The target is a PadR N-terminal domain-containing transcription regulator: MPTQTIADMTEPQYWEMLVKKSVSRYLLLDMLARRPMYGYEVAKEIETCCEGWCKPTPGMIYPTIKDMVADRYIECTEDTIGGRVRKICHLTDRGREALLAAAEVWGSVLPYLTESVRDVTGGTISESSD

The starting design is a 67-residue minibinder: SMSSEEMIEYLKAQYEAAMEQFQEAARELEEANKNGGSSEERRRIMRRMLGLLIYMDMLYDELQRAQ

The two are predicted to dock like this:
Amino acid sequence: MPTQTIADMTEPQYWEMLVKKSVSRYLLLDMLARRPMYGYEVAKEIETCCEGWCKPTPGMIYPTIKDMVADRYIECTEDTIGGRVRKICHLTDRGREALLAAAEVWGSVLPYLTESVRDVTGGTISESSD
Amino acid sequence: SMSSEEMIEYLKAQYEAAMEQFQEAARELEEANKNGGSSEERRRIMRRMLGLLIYMDMLYDELQRAQ
């Protein structure tokens, strides 16, 4: 993927590429909806999710959300603590509206896709006994 | 200090490793579902998969900026 276009639809990587950005945007908006966060806090949330395997740097966070900041879904302000400049980011009212819109779309689509995936795979995926 | 070319190779390797970790986690989730794994175990695996997706997206964006 990084060095070439994946065009083979039989490869799972083809489908993973198509959904990755949409899912990551939704999850980043969801994280910031909970509270304002510094870049190091977002990085720590991701590290915790990956149980330590993923170690994004705080400096990777702002470039990742830059287009959402430019389009005013996220607002970041500079803060100086102990002589260090850090950015704290939060959802704007527009960002909260975007999160709700995304949640409504996902909510309407996921049940149908879940049933379709079960039909294709024979009903063994994502079944919970709890 | 790492050259631009060395950074690109590092990011590609990290992306490929993250993809392998994601696929492994997906297999683990399938096994947990088939074998009646607990809700807590399934949620743990799913959280790991979601964290890996965000990380891969970050690596991809860094790669685009470096190339």

The site combines helical target residues, including Lys20, Lys21, Leu27, Ile46 and Thr64, with loop residues such as Glu51 and Trp53. Two binder helices face it. All structures and binding outcomes here are computed, not measured. Each variant is compared with the template, the best design so far.

Problem. Would A18F/L63H be worth keeping?

Solution. No, predicted binding declines. In the template, Ala18 on the binder's first helix rests against the target's Trp53, and Leu63 on its second against Pro2. The variant has no reliable placement. Phenylalanine may crowd Trp53, but the polar histidine could equally be responsible.

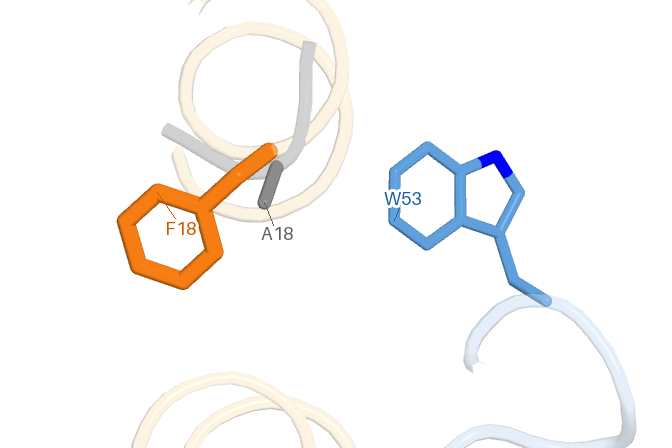
A18F beside target Trp53, overlaid on the earlier pose, with the old side chain gray, the new orange and target residues blue. Only one of the repeated predictions is pictured each time, with dashes for its possible hydrogen bonds; some don't hold up in repeat predictions, and the text doesn't count them.

Problem. How does L50V/M58R affect the bound state?

Solution. It is predicted to be destabilised. On the second helix, Leu50 meets the target's Leu27, while Met58 lies among Ile46, Pro56, Ile61 and Thr64. No dependable pose emerges. Putting a charge in that largely nonpolar pocket is plausibly costly, though shortening Leu50 may contribute.

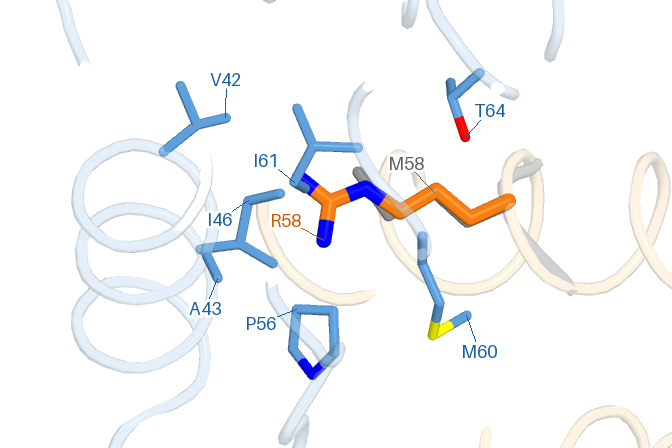
M58R overlaid on the earlier pose, with target Ile46, Pro56, Ile61 and Thr64.

Problem. Is M19Y/M56S likely to make the binder stickier?

Solution. Yes, it is predicted to be stickier, and becomes the template. On the first helix, Tyr19 keeps methionine's contact with the target's Glu16 but loses Gln13. On the second, Met56 only grazed the target's Lys20, whereas Ser56 hydrogen-bonds to it. The binder's Tyr15 now bonds to Lys20 too, while Asp57 loses its salt bridge there. Hydroxyl partners seem to suit this lysine, although neither substitution is tested alone.

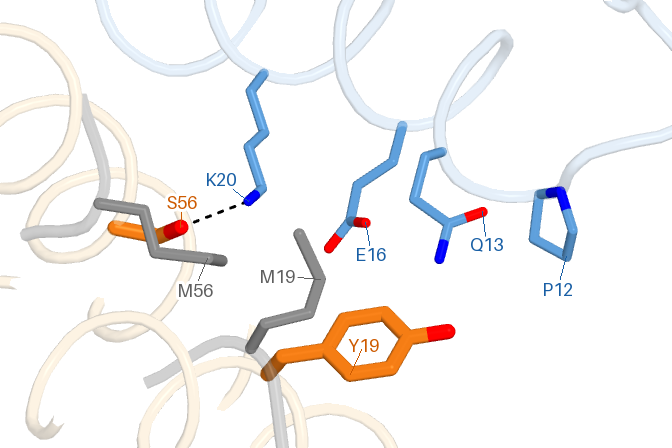
M19Y/M56S with target Gln13, Glu16 and Lys20.

Problem. Would adopting L53F/M58A benefit binding?

Solution. No, predicted binding falls sharply, and the pose becomes uncertain. Binder Leu53 sits against the target's Val23, and Met58 against Ile46, Ile61 and Thor64's side chain. A rigid ring may overfill the first spot while alanine leaves the second hollow.

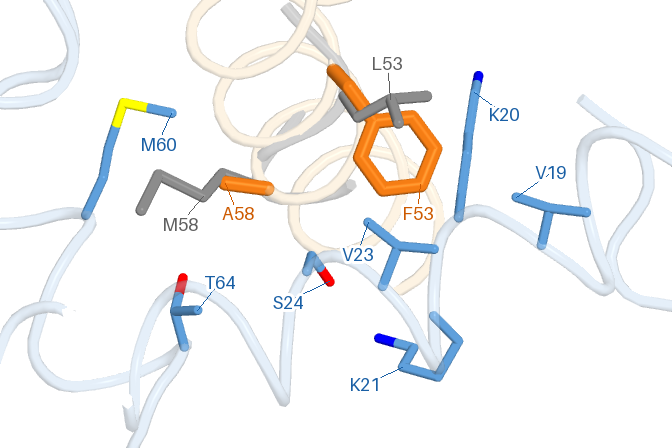
L53F/M58A overlaid on the earlier pose, with target Val23, Met60 and Thr64.

Problem. What does R44F/L53M do to the bound state?

Solution. The prediction is strong destabilisation, with no trustworthy pose. Phenylalanine cannot reproduce binder Arg44's salt bridge to the target's Glu51. Methionine preserves the greasiness of Leu53, beside target Val23, but not its branched shape. Either loss could matter.

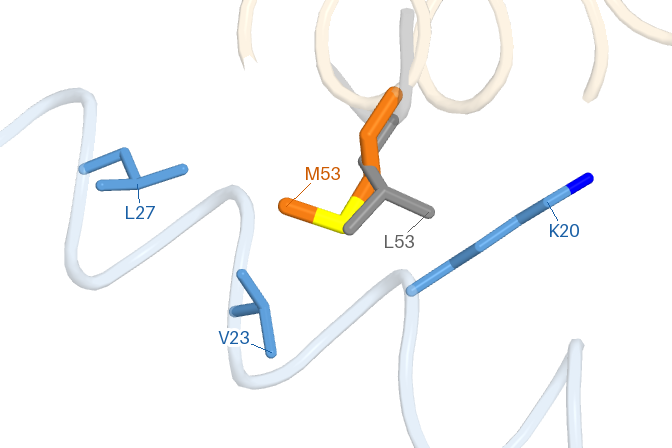
L53M overlaid on the earlier pose, with target Lys20, Val23 and Leu27.

Problem. Should A17P/R47H make the binder stickier?

Solution. No, it is expected to be far less sticky, and cannot be placed with confidence. Binder Ala17 touches the target's Trp53, while Arg47 merely brushes Cys49. Proline is the likelier cause: lacking a backbone amide hydrogen, it disrupts helices.

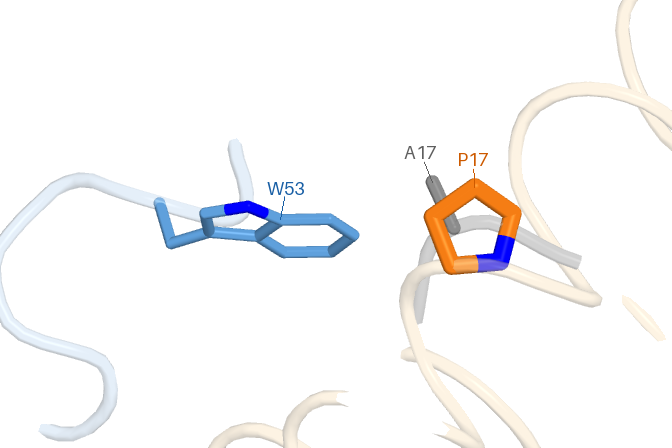
A17P beside target Trp53.

Problem. Is Y15F/R47W worth adopting?

Solution. No, modelled binding weakens. Binder Tyr15 leans on the target's Met1 and hydrogen-bonds to Lys20; Phe15, without the hydroxyl, scarcely reaches either. Trp47, like the arginine, only skims target Cys49, so the missing hydroxyl is the more apparent explanation.

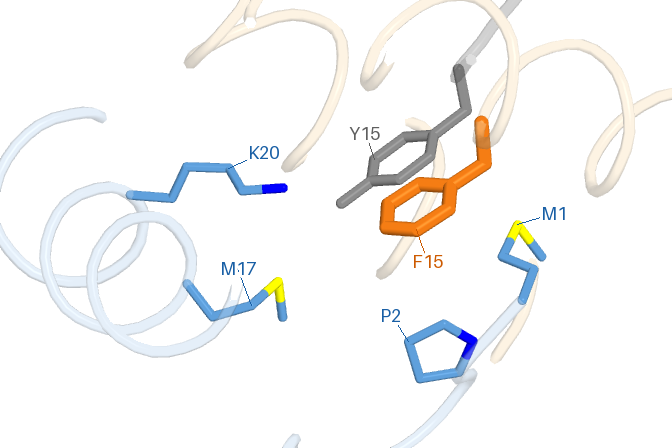
Y15F with target Met1, Pro2, Met17 and Lys20.

Problem. How would you characterise the impact of A17G/R48Q on the bound state?

Solution. The computed complex is destabilised. Binder Arg48 lies against the target's Cys50 and makes a backbone hydrogen bond with Cys49, whereas Gln48 hardly meets either. Gly17 gives up most of alanine's contact with target Trp53. A new contact between binder Glu16 and target Met1 apparently fails to compensate.

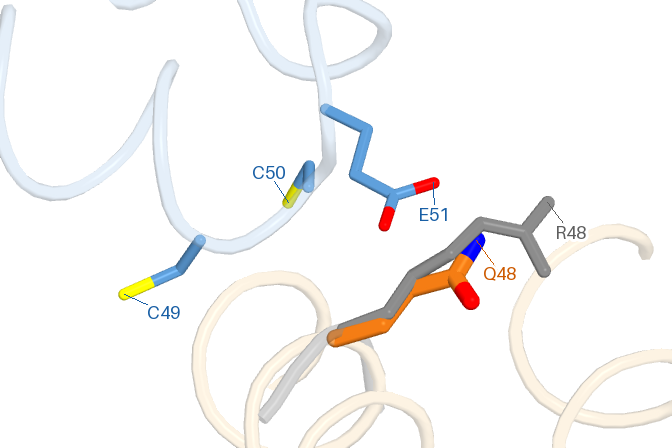
R48Q with target Cys49, Cys50 and Glu51.

Problem. Is M58W/Y60S likely to increase stickiness?

Solution. No, the prediction is less sticky. Trp58 keeps methionine's partners and also reaches the target's Val42 and Pro56, but binder Ile54 loses target Leu28. Further along the second helix, Ser60 gives up tyrosine's contact with target Met17. The bulky indole may displace neighbouring packing, so touching more residues need not mean fitting better.

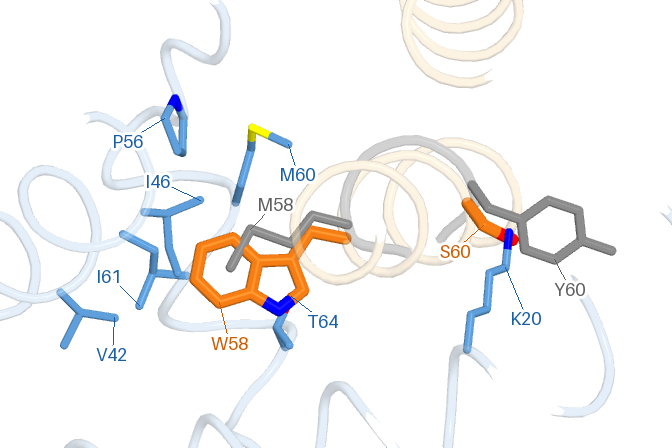
M58W/Y60S with target Lys20, Val42, Ile46, Pro56 and Ile61.

Problem. Would I54L be worth keeping?

Solution. Yes, predicted binding improves, and this is the new template. Leu54, on the second helix, retains the target's Ser24, Leu28 and Ile46 but drops Leu27. The contacts alone do not explain the gain. Leucine favors helices more than β-branched isoleucine does, and may fit this hydrophobic patch with less strain.

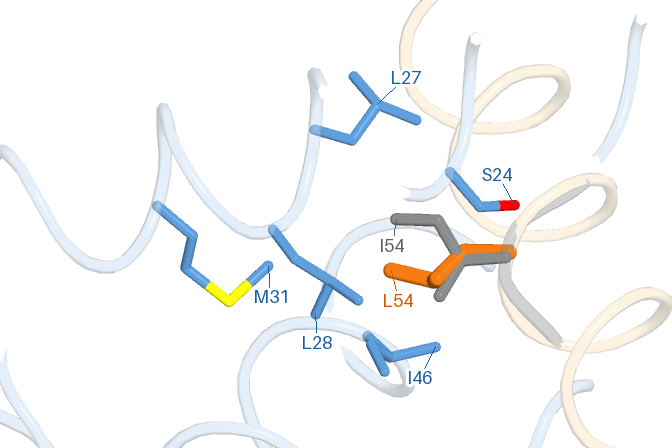
I54L with target Ser24, Leu27, Leu28 and Ile46.

Problem. What is the effect of K34R/M58L on the bound state?

Solution. It is predicted to be stabilised, and both substitutions are carried forward. Leu58 holds the target's Met60, Ile61 and Thor64's surface while releasing Ile46 and Pro56. On the first helix, Lys34 had no consistent partner, and Arg34 only grazes target Asp130. Leucine may supply the needed hydrophobic bulk with less flexibility than methionine, though its share is not isolated.

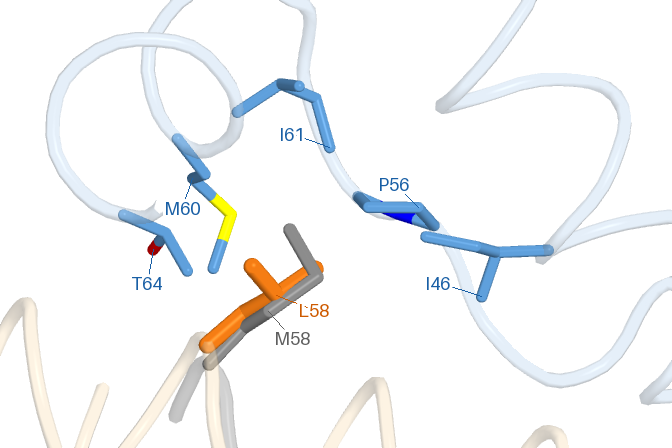
M58L with target Ile46, Pro56, Met60, Ile61 and Thr64.

Problem. Would M7R/Y60S make the binder stickier?

Solution. No, predicted stickiness is essentially unchanged, and the template stays. Binder position 7 has no lasting target contact either way. Ser60 loses the target's Met17, while binder Asp61 gains a hydrogen bond to Thr64. Tyr60 looks dispensable, which points to tryptophan as the trouble in M58W/Y60S.

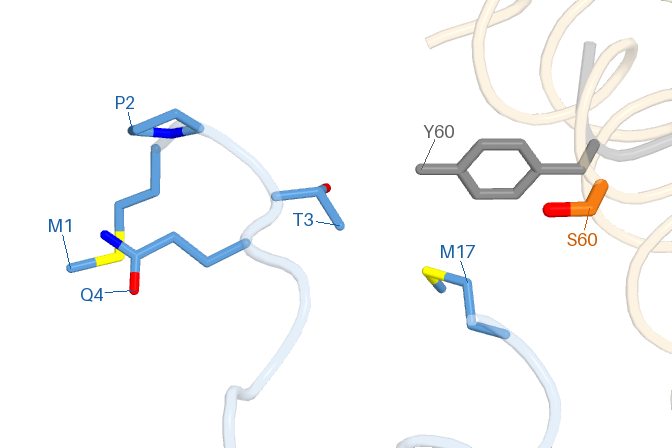
Y60S with target Met17 and Met1 through Gln4.

Problem. Does Q14R/Y60A merit keeping?

Solution. Not especially; computed binding barely changes. On the first helix, Gln14 only brushed the target's Trp53, whereas Arg14 lies against it and hydrogen-bonds to its backbone. Ala60 loses target Met17, and binder Asp61 again bonds to Thr64. These changes may cancel, or each may matter little.

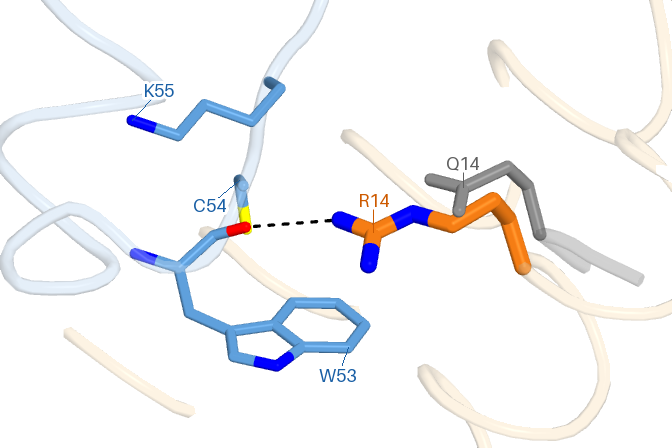
Q14R with target Trp53, Cys54 and Lys55.

Problem. How does the bound state respond to L52V/L59I?

Solution. It is destabilised in the prediction. On the second helix, Leu52 nestles against the target's Cys50, Trp53 and Cys54, a patch the shorter valine barely reaches. Ile59 keeps leucine's contact with target Met60, while binder Tyr55 loses Lys55. Lost reach at 52 is a reasonable explanation, and both new residues also suit helices less well.

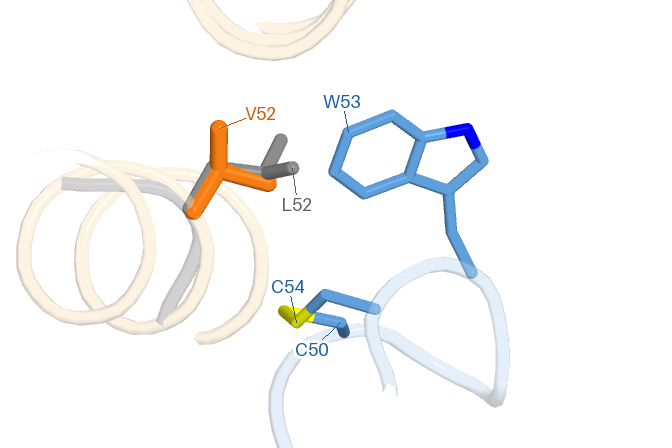
L52V with target Cys50, Trp53 and Cys54.

Problem. Is A17V/L52M likely to be stickier?

Solution. No, it is predicted to be much less sticky. Met52 retains the target's Cys50, Trp53 and Cys54, but Val17 loses alanine's contact with Trp53. Binder Lys12, Tyr15 and Arg48 even gain contacts, so the size of the decline is unexplained. Branched valine may sit awkwardly in the first helix.

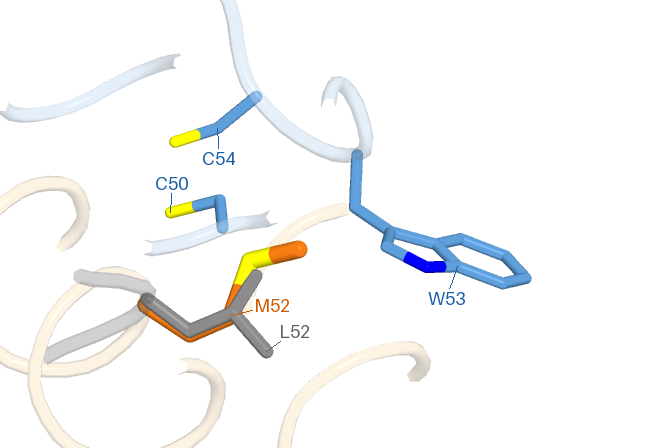
L52M with target Cys50, Trp53 and Cys54.

Problem. Would L50M be worth adopting?

Solution. Not particularly; predicted binding is about the same, so Leu50 remains. Methionine touches the target's Leu27 just as leucine does, and binder Asp61 gains a hydrogen bond to Thr64. Either long nonpolar side chain seems adequate here.

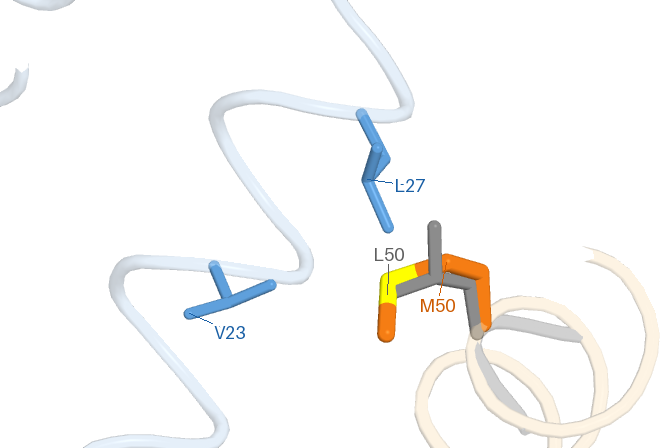
L50M with target Val23 and Leu27.

Problem. How would you describe the bound state after A17G/D57N?

Solution. It is modelled as more stable, and the variant becomes the template. On the second helix, Asn57 exchanges aspartate's salt bridge with the target's Lys21 for a hydrogen bond, keeping Ser24 but leaving Lys20. Binder Tyr55 gains a bond to the backbone of target Lys55, and Gly17 scarcely touches Trp53. A neutral amide may cost less to bury than a carboxylate. Since A17G also appeared in a weaker variant, D57N is the likelier contributor, though it is not tested alone.

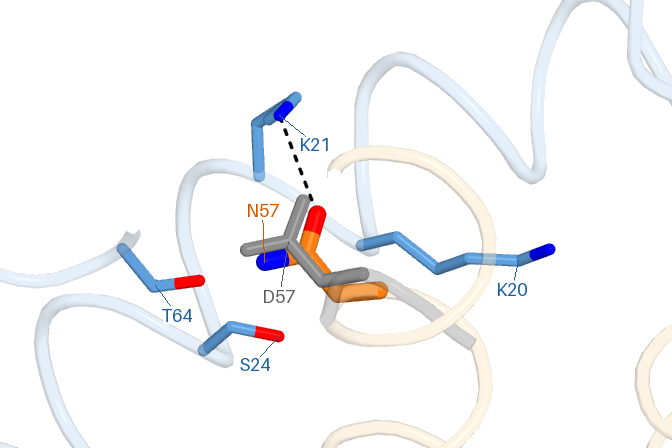
D57N with target Lys20, Lys21, Ser24 and Thr64.

Problem. Should R44E/D61Y make the binder stickier?

Solution. No, it is expected to be far less sticky, with no credible pose. Binder Arg44 pairs with the target's Glu51, while Asp61 pairs with Lys21 and hydrogen-bonds to Thr64. The substitutions remove the charge complementarity of both salt bridges, and Glu44 would probably repel Glu51.

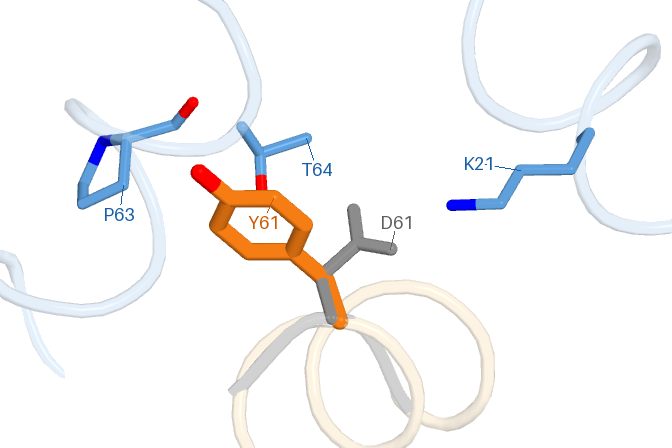
D61Y overlaid on the earlier pose, with target Lys21, Pro63 and Thr64.

Problem. Is L54M worth keeping?

Solution. Not especially; predicted binding hardly moves, and leucine stays. Met54 keeps the target's Leu27, Leu28 and Ile46 and trades Ser24 for Met31, while binder Asn57 loses its bond to Lys21. The extra reach apparently brings no net benefit.

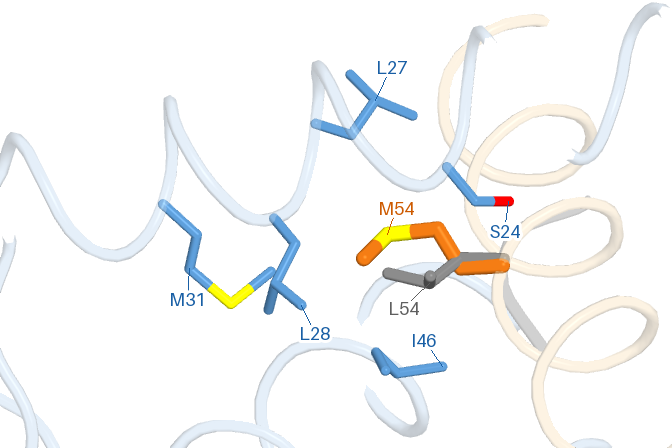
L54M with target Ser24, Leu27, Leu28, Met31 and Ile46.

The best design carries A17G/M19Y/K34R/I54L/M56S/D57N/M58L. Its modelled interface is confident, and it is predicted to bind far better than the starting design: SMSSEEMIEYLKAQYEGAYEQFQEAARELEEANRNGGSSEERRRIMRRMLGLLLYSNLLYDELQRAQ

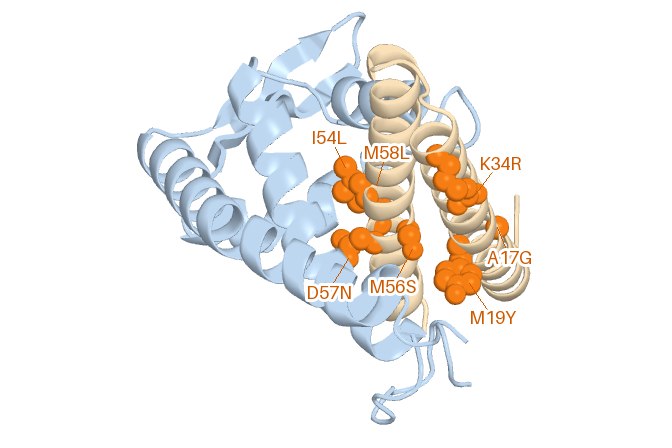
The final complex, with the target pale blue, the binder pale orange and substituted side chains as orange spheres.

What does this target want? The predictions favor medium-sized hydrophobic side chains along the binder's second helix: leucine at 52 against the target's Cys50 and Trp53, at 53 against Val23, and at 58 against Met60, Ile61 and Thr64. Leucine or methionine serves at 50 and 54, facing the patch around target Leu27. Binder Tyr55 lies along the Trp53 loop.

Around this core, they favor neutral hydrogen-bonding groups, with binder Tyr15 and Ser56 for the target's Lys20 and Asn57 for Lys21. Complementary charges complete the interface: binder Arg44 and Arg48 for target Glu51, and Asp61 for Lys21. Binder position 60 is tolerant.

The predictions disfavor variants with proline or valine at 17, a bulky ring at 18 or 53, valine at 50 or 52, a charged, tiny or oversized residue at 58, or no arginine at 44. Most of these cautions come from paired substitutions, so the blame on any single residue remains an inference.